# Reading a Nanobody Interface Around One Isoleucine

An isoleucine on a helix of our target, a DUF3310 domain-containing protein from the Terrabacteria group, meets the starting nanobody's CDR1, CDR3 and framework alike. All structures and binding effects here come from computer prediction, not experiment.

Target: MTDNINHPEHYESGPYECILLTEKCSFNVGNMIKYVWRHRLKNHPVEDLQKALWYARRAKEDSEAFGPCRRAFRYTSNMDTGTFEWPGTDFKTLLNIKKNFCQTPAEKQFYDALMTENSDKAIEALETLIKEAEQ

Starting nanobody: QVQLQESGGGLVQAGGSLRLSCAASGTTLSNYFNGWYRQAPGKERELVAGILYDGLISYADSVKSRFTISRDNAKNTVYLQMNSLKPEDTAVYYCAALYLGPRIIAYWGQGTQVTVSS

Folding the sequences together gives this model.
Amino acid sequence: MTDNINHPEHYESGPYECILLTEKCSFNVGNMIKYVWRHRLKNHPVEDLQKALWYARRAKEDSEAFGPCRRAFRYTSNMDTGTFEWPGTDFKTLLNIKKNFCQTPAEKQFYDALMTENSDKAIEALETLIKEAEQ
Amino acid sequence: QVQLQESGGGLVQAGGSLRLSCAASGTTLSNYFNGWYRQAPGKERELVAGILYDGLISYADSVKSRFTISRDNAKNTVYLQMNSLKPEDTAVYYCAALYLGPRIIAYWGQGTQVTVSS
């Protein structure tokens, strides 16, 4: 009998709050993730994906990490409990969860690219997502 | 003290089945994201199945249709039914209970070995 009456949109927007990922990243990489995350939740998915691609290309041009940045490490501390440690792995933990809640292979490919901080693969996935959303 | 105890691992031939169990004490599993993770030698840990506190379930593509996650709230236990096992499913399987807030709080089991022989 314990449902989240006060947070019904929580399930539709994903398994957790998007800021848990984006707060660990640079402004450009965070905005890229934000716009990919929300594109199915808003009336203008193609526009959101085009914004994500714009930020992705800006981040790549500036040689920004497609993952956690040095500024964000204070906010990404993980409190491991149990029988083994997960040192410094909050970002990958969140990605693994989000990936399994994605609805399309291209969305999964985008988050997979972030697992290896691969900017080229992230941009390829964005281009595929835009093509799919235009159909 | 929160403890997660996995059981049900072992050696099985390809095509066979195993059922993993994760019994919790010291907390209520339904208050957390409950996940089964696996890690093969030389590979990164991956989430194979997850269940949110409201019951929404997801699977990794590599195990979809073959694995089933479930939770029995009365027994405070999470299960992973693994059917049609393949050698690539060989890994140590970990049960997790995660609070996904501003700081992640994670509880992990010890892990149970699953070995699938061809």
């Amino acid at each position: 009998m314990t449902d989240n009456i006060n947070h019904p949109e929580h399930y539709e927007s994903g398994p957790y709050e998007c800021i848990l990922l984006t707060e660990k990243c640079s402004f450009n990489v965070g905005n890229m993730i934000k716009y990919v995350w929300r594109h199915r939740l808003k009336n203008h998915p193609v526009e959101d994906l085009q914004k994500a691609l714009w930020y992705a290309r800006r981040a790549k041009e500036d040689s920004e990490a497609f993952g956690p940045c040095r500024r964000a490490f204070r906010y990404t501390s993980n409190m491991d409990t149990g029988t083994f440690e997960w040192p410094g792995t909050d970002f990958k933990t969140l990605l693994n969860i989000k990936k399994n809640f994605c609805q399309t292979p291209a969305e999964k490919q985008f988050y997979d690219a972030l697992m290896t901080e691969n900017s080229d693969k992230a941009i390829e996935a964005l281009e595929t997502l835009i093509k799919e959303a235009e159909q | 003290q929160v403890q997660l105890q996995e059981s049900g691992g072992g050696l099985v031939q390809a095509g066979g089945s195993l059922r993993l169990s994760c019994a919790a004490s010291g907390t209520t599993l339904s208050n957390y994201f409950n996940g089964w993770y696996r890690q093969a030698p030389g590979k990164e840990r991956e989430l194979v199945a997850g269940i949110l506190y409201d019951g929404l379930i997801s699977y990794a593509d590599s195990v979809k249709s073959r694995f089933t996650i479930s939770r029995d709230n009365a027994k405070n236990t999470v299960y992973l039914q693994m059917n049609s096992l393949k050698p690539e499913d060989t890994a140590v399987y970990y049960c997790a209970a995660l609070y996904l807030g501003p700081r992640i709080i994670a509880y992990w089991g010890q892990g149970t070995q699953v070995t699938v022989s061809s």

Numbering is sequential along each chain, without an antibody scheme. Each step makes substitutions in the parent sequence, the best nanobody so far, and is compared with it.

## CDR1 and the neighboring loops

Step 1. What does phenylalanine 33 to glutamine do, given that this CDR1 ring rests on target Ile97?

Prediction: It underperforms badly in silico, with no reliable pose. A polar amide probably covers isoleucine poorly.

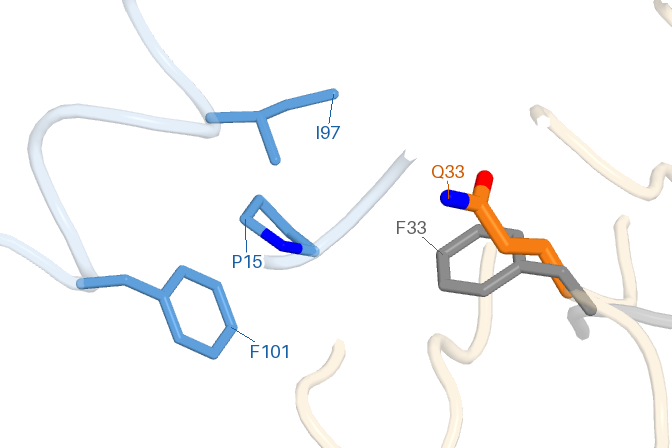
Phenylalanine 33 to glutamine near Pro15, Ile97 and Phe101, with the old side chain gray, the new orange and target residues blue. These views use one predicted model apiece and draw its polar contacts as dashes; some don't hold up in repeat predictions, and the text doesn't count them.

Step 2. How about tyrosine 53 to tryptophan, serine 58 to glutamate, leucine 100 to phenylalanine and tyrosine 107 to valine? On the target, Tyr53 hydrogen-bonds to His10, while Ser58 contacts Asn100 and Phe101, Leu100 contacts Tyr16 and Ile97, and Tyr107 contacts Thr81.

Prediction: The set is strongly deleterious. Docking becomes uncertain, and no single substitution can be blamed.

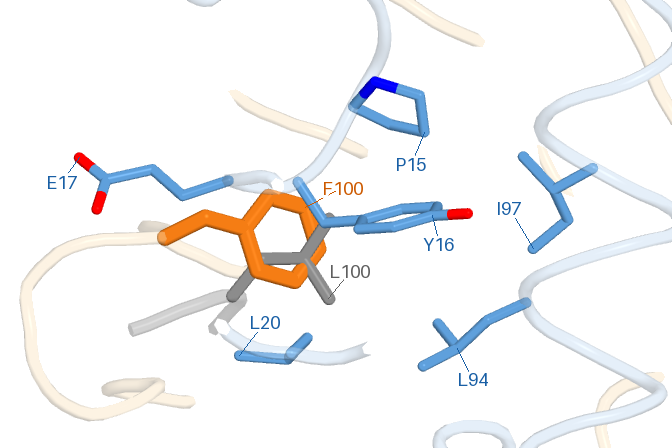
Leucine 100 to phenylalanine near target Tyr16, Leu94 and Ile97.

Step 3. What follows from aspartate 54 to asparagine, leucine 56 to serine, serine 58 to asparagine and alanine 106 to serine? Leu56 and Ser58 meet target Phe101, Ala106 grazes target residues 79–81, and Asp54 has no stable partner.

Prediction: This variant falls far behind, without a dependable pose. Losing leucine's nonpolar surface may contribute.

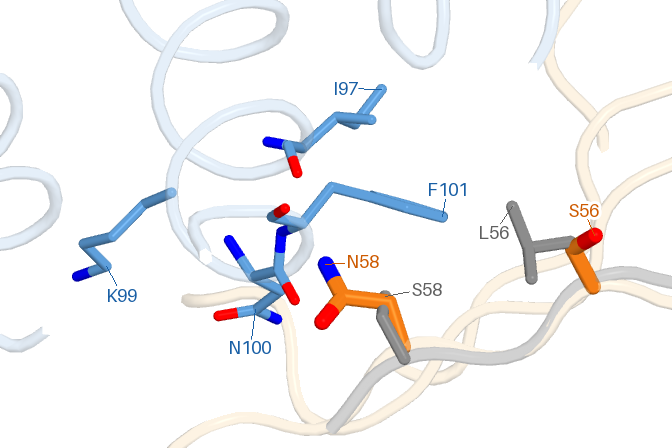
Serine 58 to asparagine and leucine 56 to serine, overlaid on the parent pose near target Asn100 and Phe101.

Step 4. What about phenylalanine 33 to tyrosine, aspartate 54 to methionine, serine 58 to threonine and tyrosine 59 to histidine? Phe33 covers target Ile97, Ser58 meets target Asn100 and Phe101, Tyr59 brushes that asparagine, and Asp54 is unpartnered.

Prediction: The effect is roughly neutral, so the parent stays. In a different pose, Met54 reaches target Phe101, Thr58 skims target Ile97, and Tyr33 and His59 lack steady contacts. Gains may offset losses.

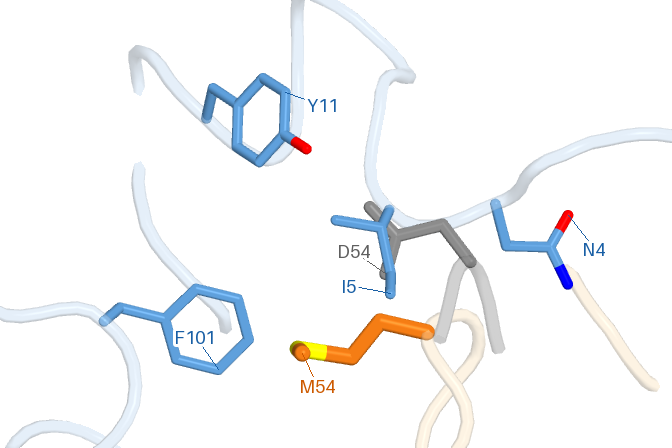
Aspartate 54 to methionine near target Tyr11 and Phe101.

## Where CDR2 and CDR3 meet the target

Step 5. Where do tyrosine 53 to phenylalanine, leucine 100 to tyrosine, alanine 106 to valine and tyrosine 107 to methionine lead? The originals touch, respectively, target His10, Tyr16 and Ile97, residues 79–81 (lightly), and Thr81.

Prediction: They underperform heavily, leaving no credible pose. Removing Tyr53's hydroxyl or enlarging Leu100 could matter.

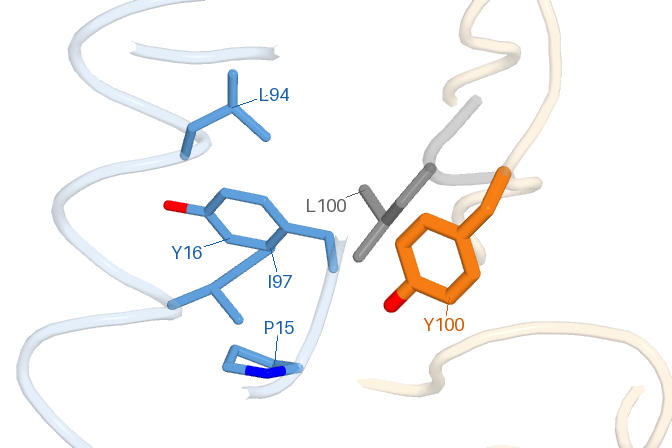
Leucine 100 to tyrosine, overlaid on the parent pose near target Tyr16 and Ile97.

Step 6. And tyrosine 53 to threonine, leucine 100 to phenylalanine, proline 102 to alanine and alanine 106 to aspartate? Alongside the contacts just described, Pro102 grazes target Leu20 and Glu23.

Prediction: These too are strongly deleterious, with docking unresolved. Asp106 might repel target Asp80, among other possibilities.

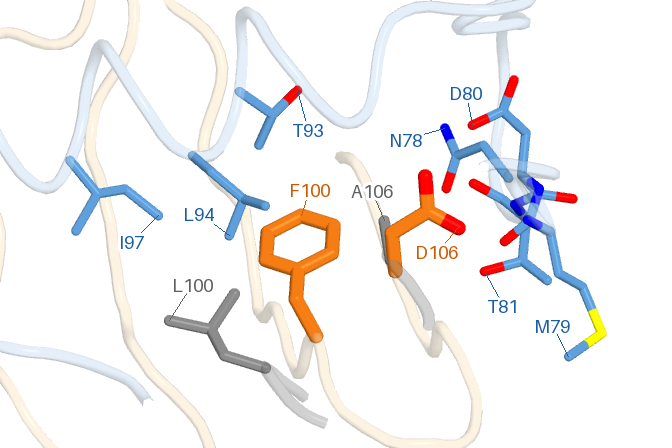
Leucine 100 to phenylalanine and alanine 106 to aspartate, overlaid on the parent pose near target Asp80 and Ile97.

Step 7. What comes of leucine 52 to valine, tyrosine 53 to alanine, leucine 98 to histidine and glycine 101 to phenylalanine? Leu52 lies against target Pro15 and Phe101, and Tyr53 bonds to target His10. Leu98 skims target Thr93 and Ile97, and Gly101 skims target Leu20.

Prediction: The variant underperforms by a wide margin and finds no convincing pose. Smaller CDR2 side chains may leave gaps.

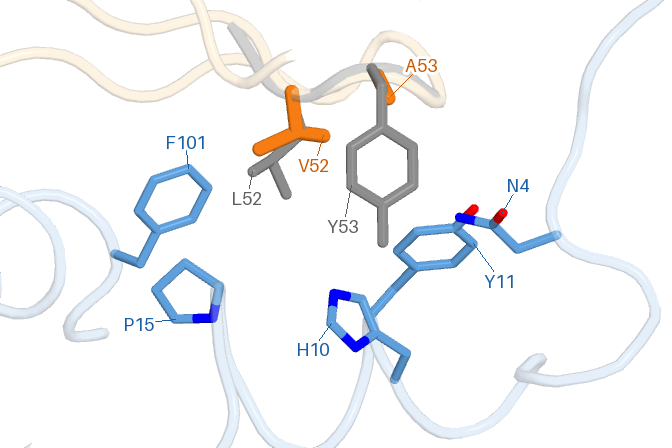
Leucine 52 to valine and tyrosine 53 to alanine, overlaid on the parent pose near target His10, Pro15 and Phe101.

Step 8. What does tyrosine 59 to arginine do, at a CDR2 position that only brushes target Asn100?

Prediction: It greatly outperforms in silico and becomes the parent sequence. Arg59 has no stable partner, but the pose shifts: binder Ile104 gains a backbone hydrogen bond to target Asp90, while binder Leu47 loses its own to target Asn100. The benefit looks indirect.

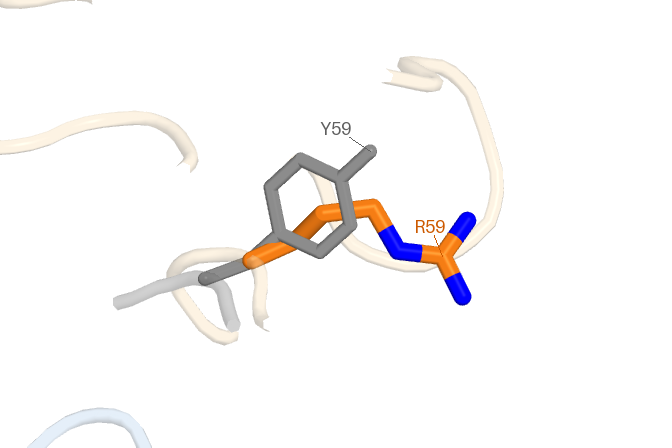
Tyrosine 59 to arginine, with no target residue close enough to draw.

## The CDR3 turn and its surroundings

Step 9. How do serine 30 to threonine, leucine 56 to threonine, serine 58 to lysine and proline 102 to glycine fare? Ser30 is unpartnered, Leu56 now meets target Tyr11, and Ser58 meets target Asn100 and Phe101. Pro102 grazes target Leu20, Glu23, Lys24 and Asp90.

Prediction: They are strongly deleterious, with no trustworthy pose. Lysine may crowd the interface, or glycine may loosen CDR3.

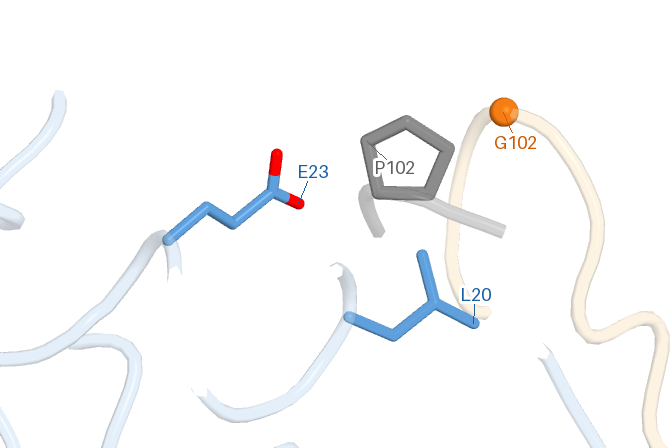
Proline 102 to glycine, overlaid on the parent pose near target Leu20 and Glu23.

Step 10. What about glycine 101 to asparagine, where the nanobody just reaches target Leu20?

Prediction: This alone underperforms severely, and docking becomes uncertain. The turn may need glycine's backbone freedom or lack room for a side chain.

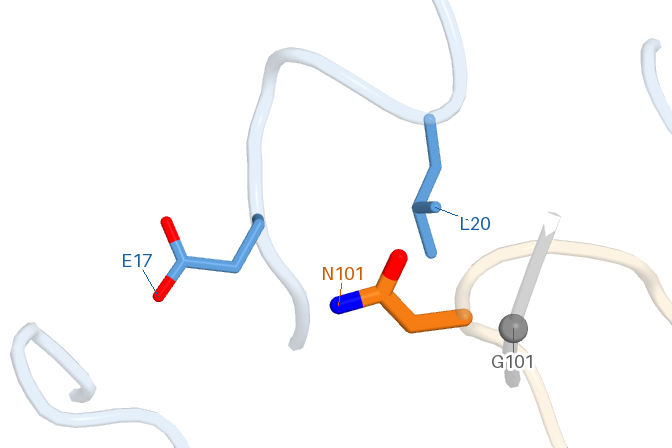
Glycine 101 to asparagine, overlaid on the parent pose near target Glu17 and Leu20.

Step 11. What happens with phenylalanine 33 to aspartate, leucine 100 to methionine, glycine 101 to methionine and arginine 103 to tyrosine? The first three touch target Ile97, Tyr16 and Ile97, and Leu20 (faintly), respectively. Arg103 forms a salt bridge with target Glu85.

Prediction: A large loss follows, without a reliable pose. Charge beside the target's isoleucine, glycine's replacement and the missing salt bridge are all suspects.

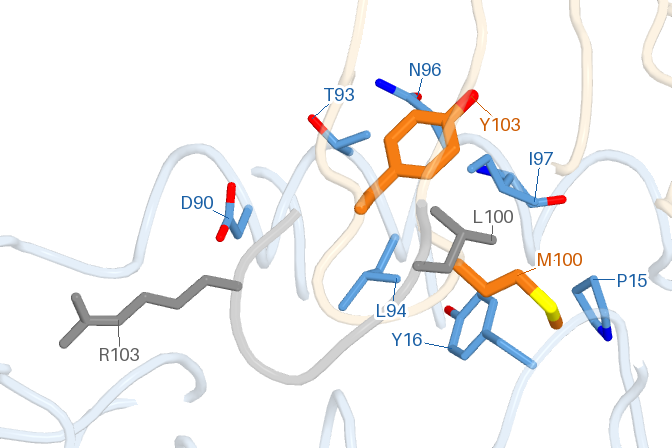
Leucine 100 to methionine and arginine 103 to tyrosine, overlaid on the parent pose near target Tyr16, Asp90 and Ile97.

Step 12. How does leucine 100 to isoleucine affect a position resting on target Tyr16 and Ile97?

Prediction: It is strongly deleterious. In a different pose, Ile100 contacts target Tyr16 and Trp86 and pairs backbones with target Glu17, leaving Ile97. Shape seems to matter, since these isomers differ in branching.

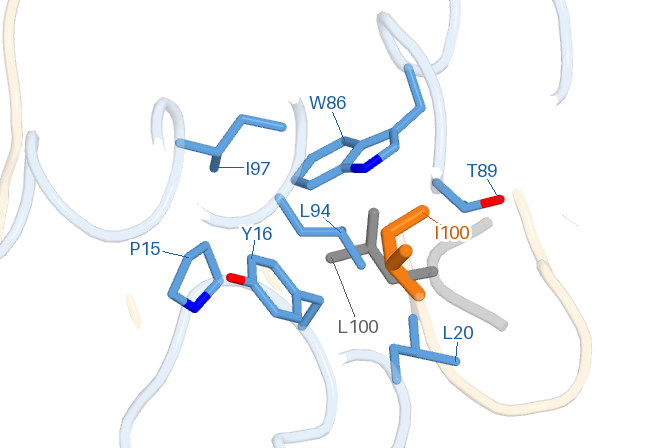
Leucine 100 to isoleucine near target Tyr16, Trp86 and Ile97.

## The CDR2 rim and the helical face

Step 13. What does aspartate 54 to asparagine do, where the acid now grazes target His7 and Tyr11?

Prediction: It is about neutral and is not retained. Asn54 settles against target Tyr11, suggesting that charge matters little here.

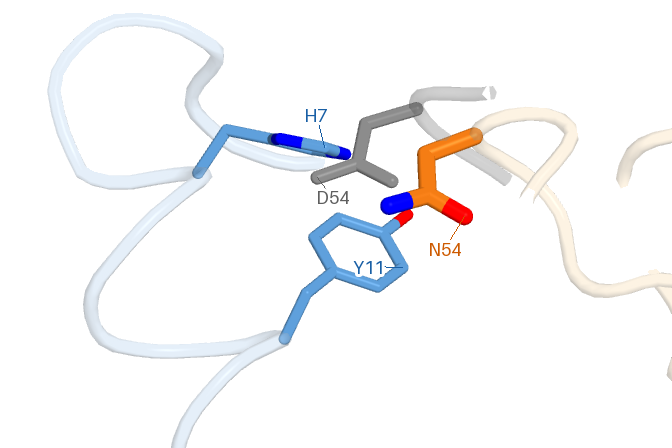
Aspartate 54 to asparagine near target His7 and Tyr11.

Step 14. What if aspartate 54 to asparagine joins phenylalanine 33 to tyrosine, isoleucine 57 to methionine and arginine 59 to tyrosine? Asp54 skims target His7 and Tyr11, Phe33 covers target Ile97, Ile57 brushes target Phe101, and Arg59 is unpartnered.

Prediction: The combination outperforms in silico and becomes the parent sequence. On the target, Tyr33 keeps Ile97, Met57 brushes Phe101 and Tyr59 grazes Asn100; Asn54 has no steady partner. These contacts do not explain the gain, but arginine is evidently dispensable here.

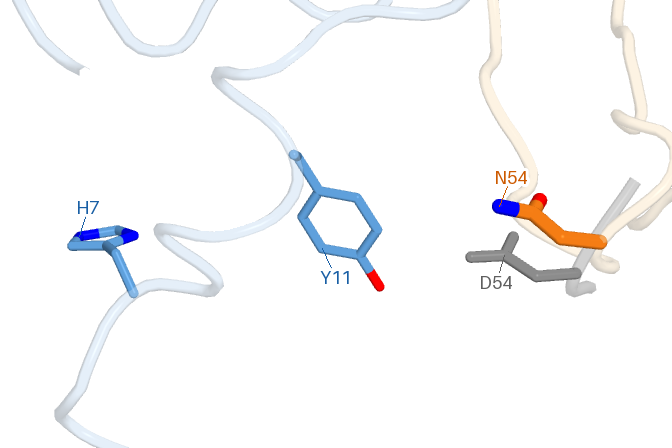
Aspartate 54 to asparagine, within this combination, near target His7 and Tyr11.

Step 15. How about serine 30 to valine, tyrosine 33 to phenylalanine, tyrosine 53 to phenylalanine and leucine 100 to phenylalanine? Ser30 and Tyr53 currently lack stable partners. Tyr33 and Leu100 share target Ile97, and Leu100 also meets target Tyr16.

Prediction: The set is deleterious. The pose shifts, Phe33 and Phe100 keep those contacts, and Phe100 adds target Leu94. Extra contact need not mean better fit, though the cause is not isolated.

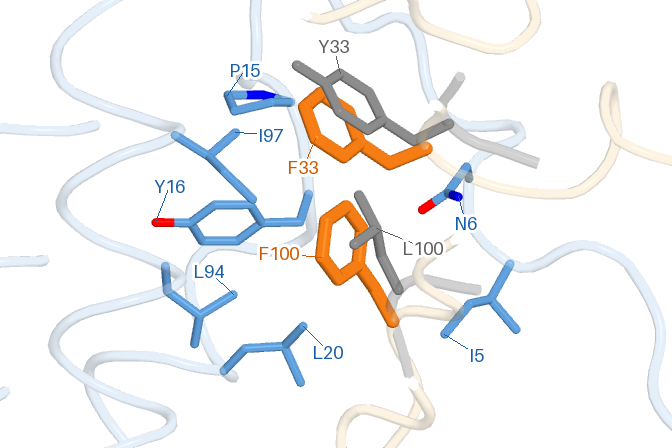
Leucine 100 and tyrosine 33 to phenylalanine near target Tyr16, Leu94 and Ile97.

Step 16. What results from leucine 52 to glutamate, leucine 56 to phenylalanine, serine 58 to alanine and isoleucine 104 to valine? The first three surround target Phe101. Ile104 lies on target Asp90, Thr93 and Leu94, with a backbone hydrogen bond to the aspartate.

Prediction: The variant underperforms sharply, with no dependable pose. Glutamate may be ill suited to the nonpolar surface.

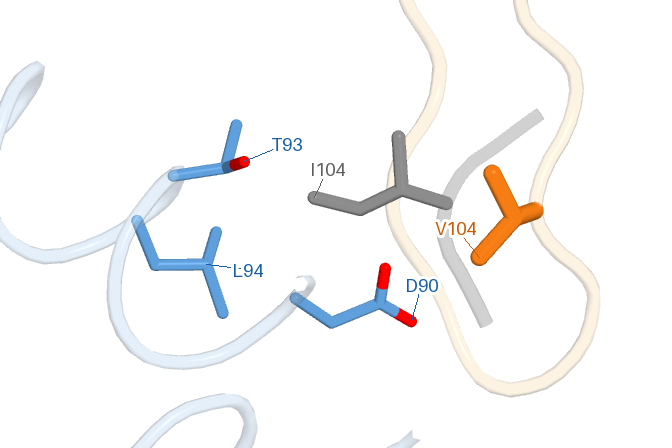
Isoleucine 104 to valine, overlaid on the parent pose near target Asp90, Thr93 and Leu94.

## The whole interface

Step 14 gives the best design, carrying Tyr33, Asn54 and Met57, with position 59 back to tyrosine. It far outperforms the start in silico, with a moderately confident interface.

Final nanobody: QVQLQESGGGLVQAGGSLRLSCAASGTTLSNYYNGWYRQAPGKERELVAGILYNGLMSYADSVKSRFTISRDNAKNTVYLQMNSLKPEDTAVYYCAALYLGPRIIAYWGQGTQVTVSS

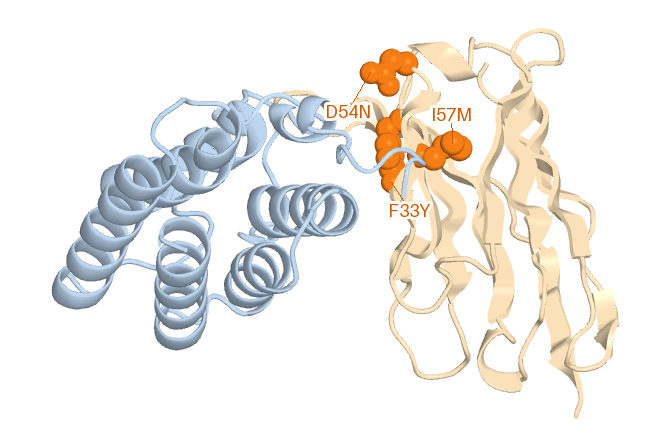
The final complex, target pale blue and binder pale orange, with side chains that differ from the start as orange spheres.

The predictions favor nonpolar cover for target Ile97: an aromatic ring at binder position 33, with leucines at 47 and 100. Around target Phe101, they favor binder Leu52, Leu56 and a small Ser58, though these are varied only in combinations. Binder Ile104 holds target Asp90, Thr93 and Leu94, and framework Asp61 pairs with target Lys108, despite the like charge of binder Lys64 nearby.

Binder positions 54 and 59 look more forgiving. The predictions argue against glutamine or aspartate at 33, replacing Gly101, and even conservative substitution of Leu100.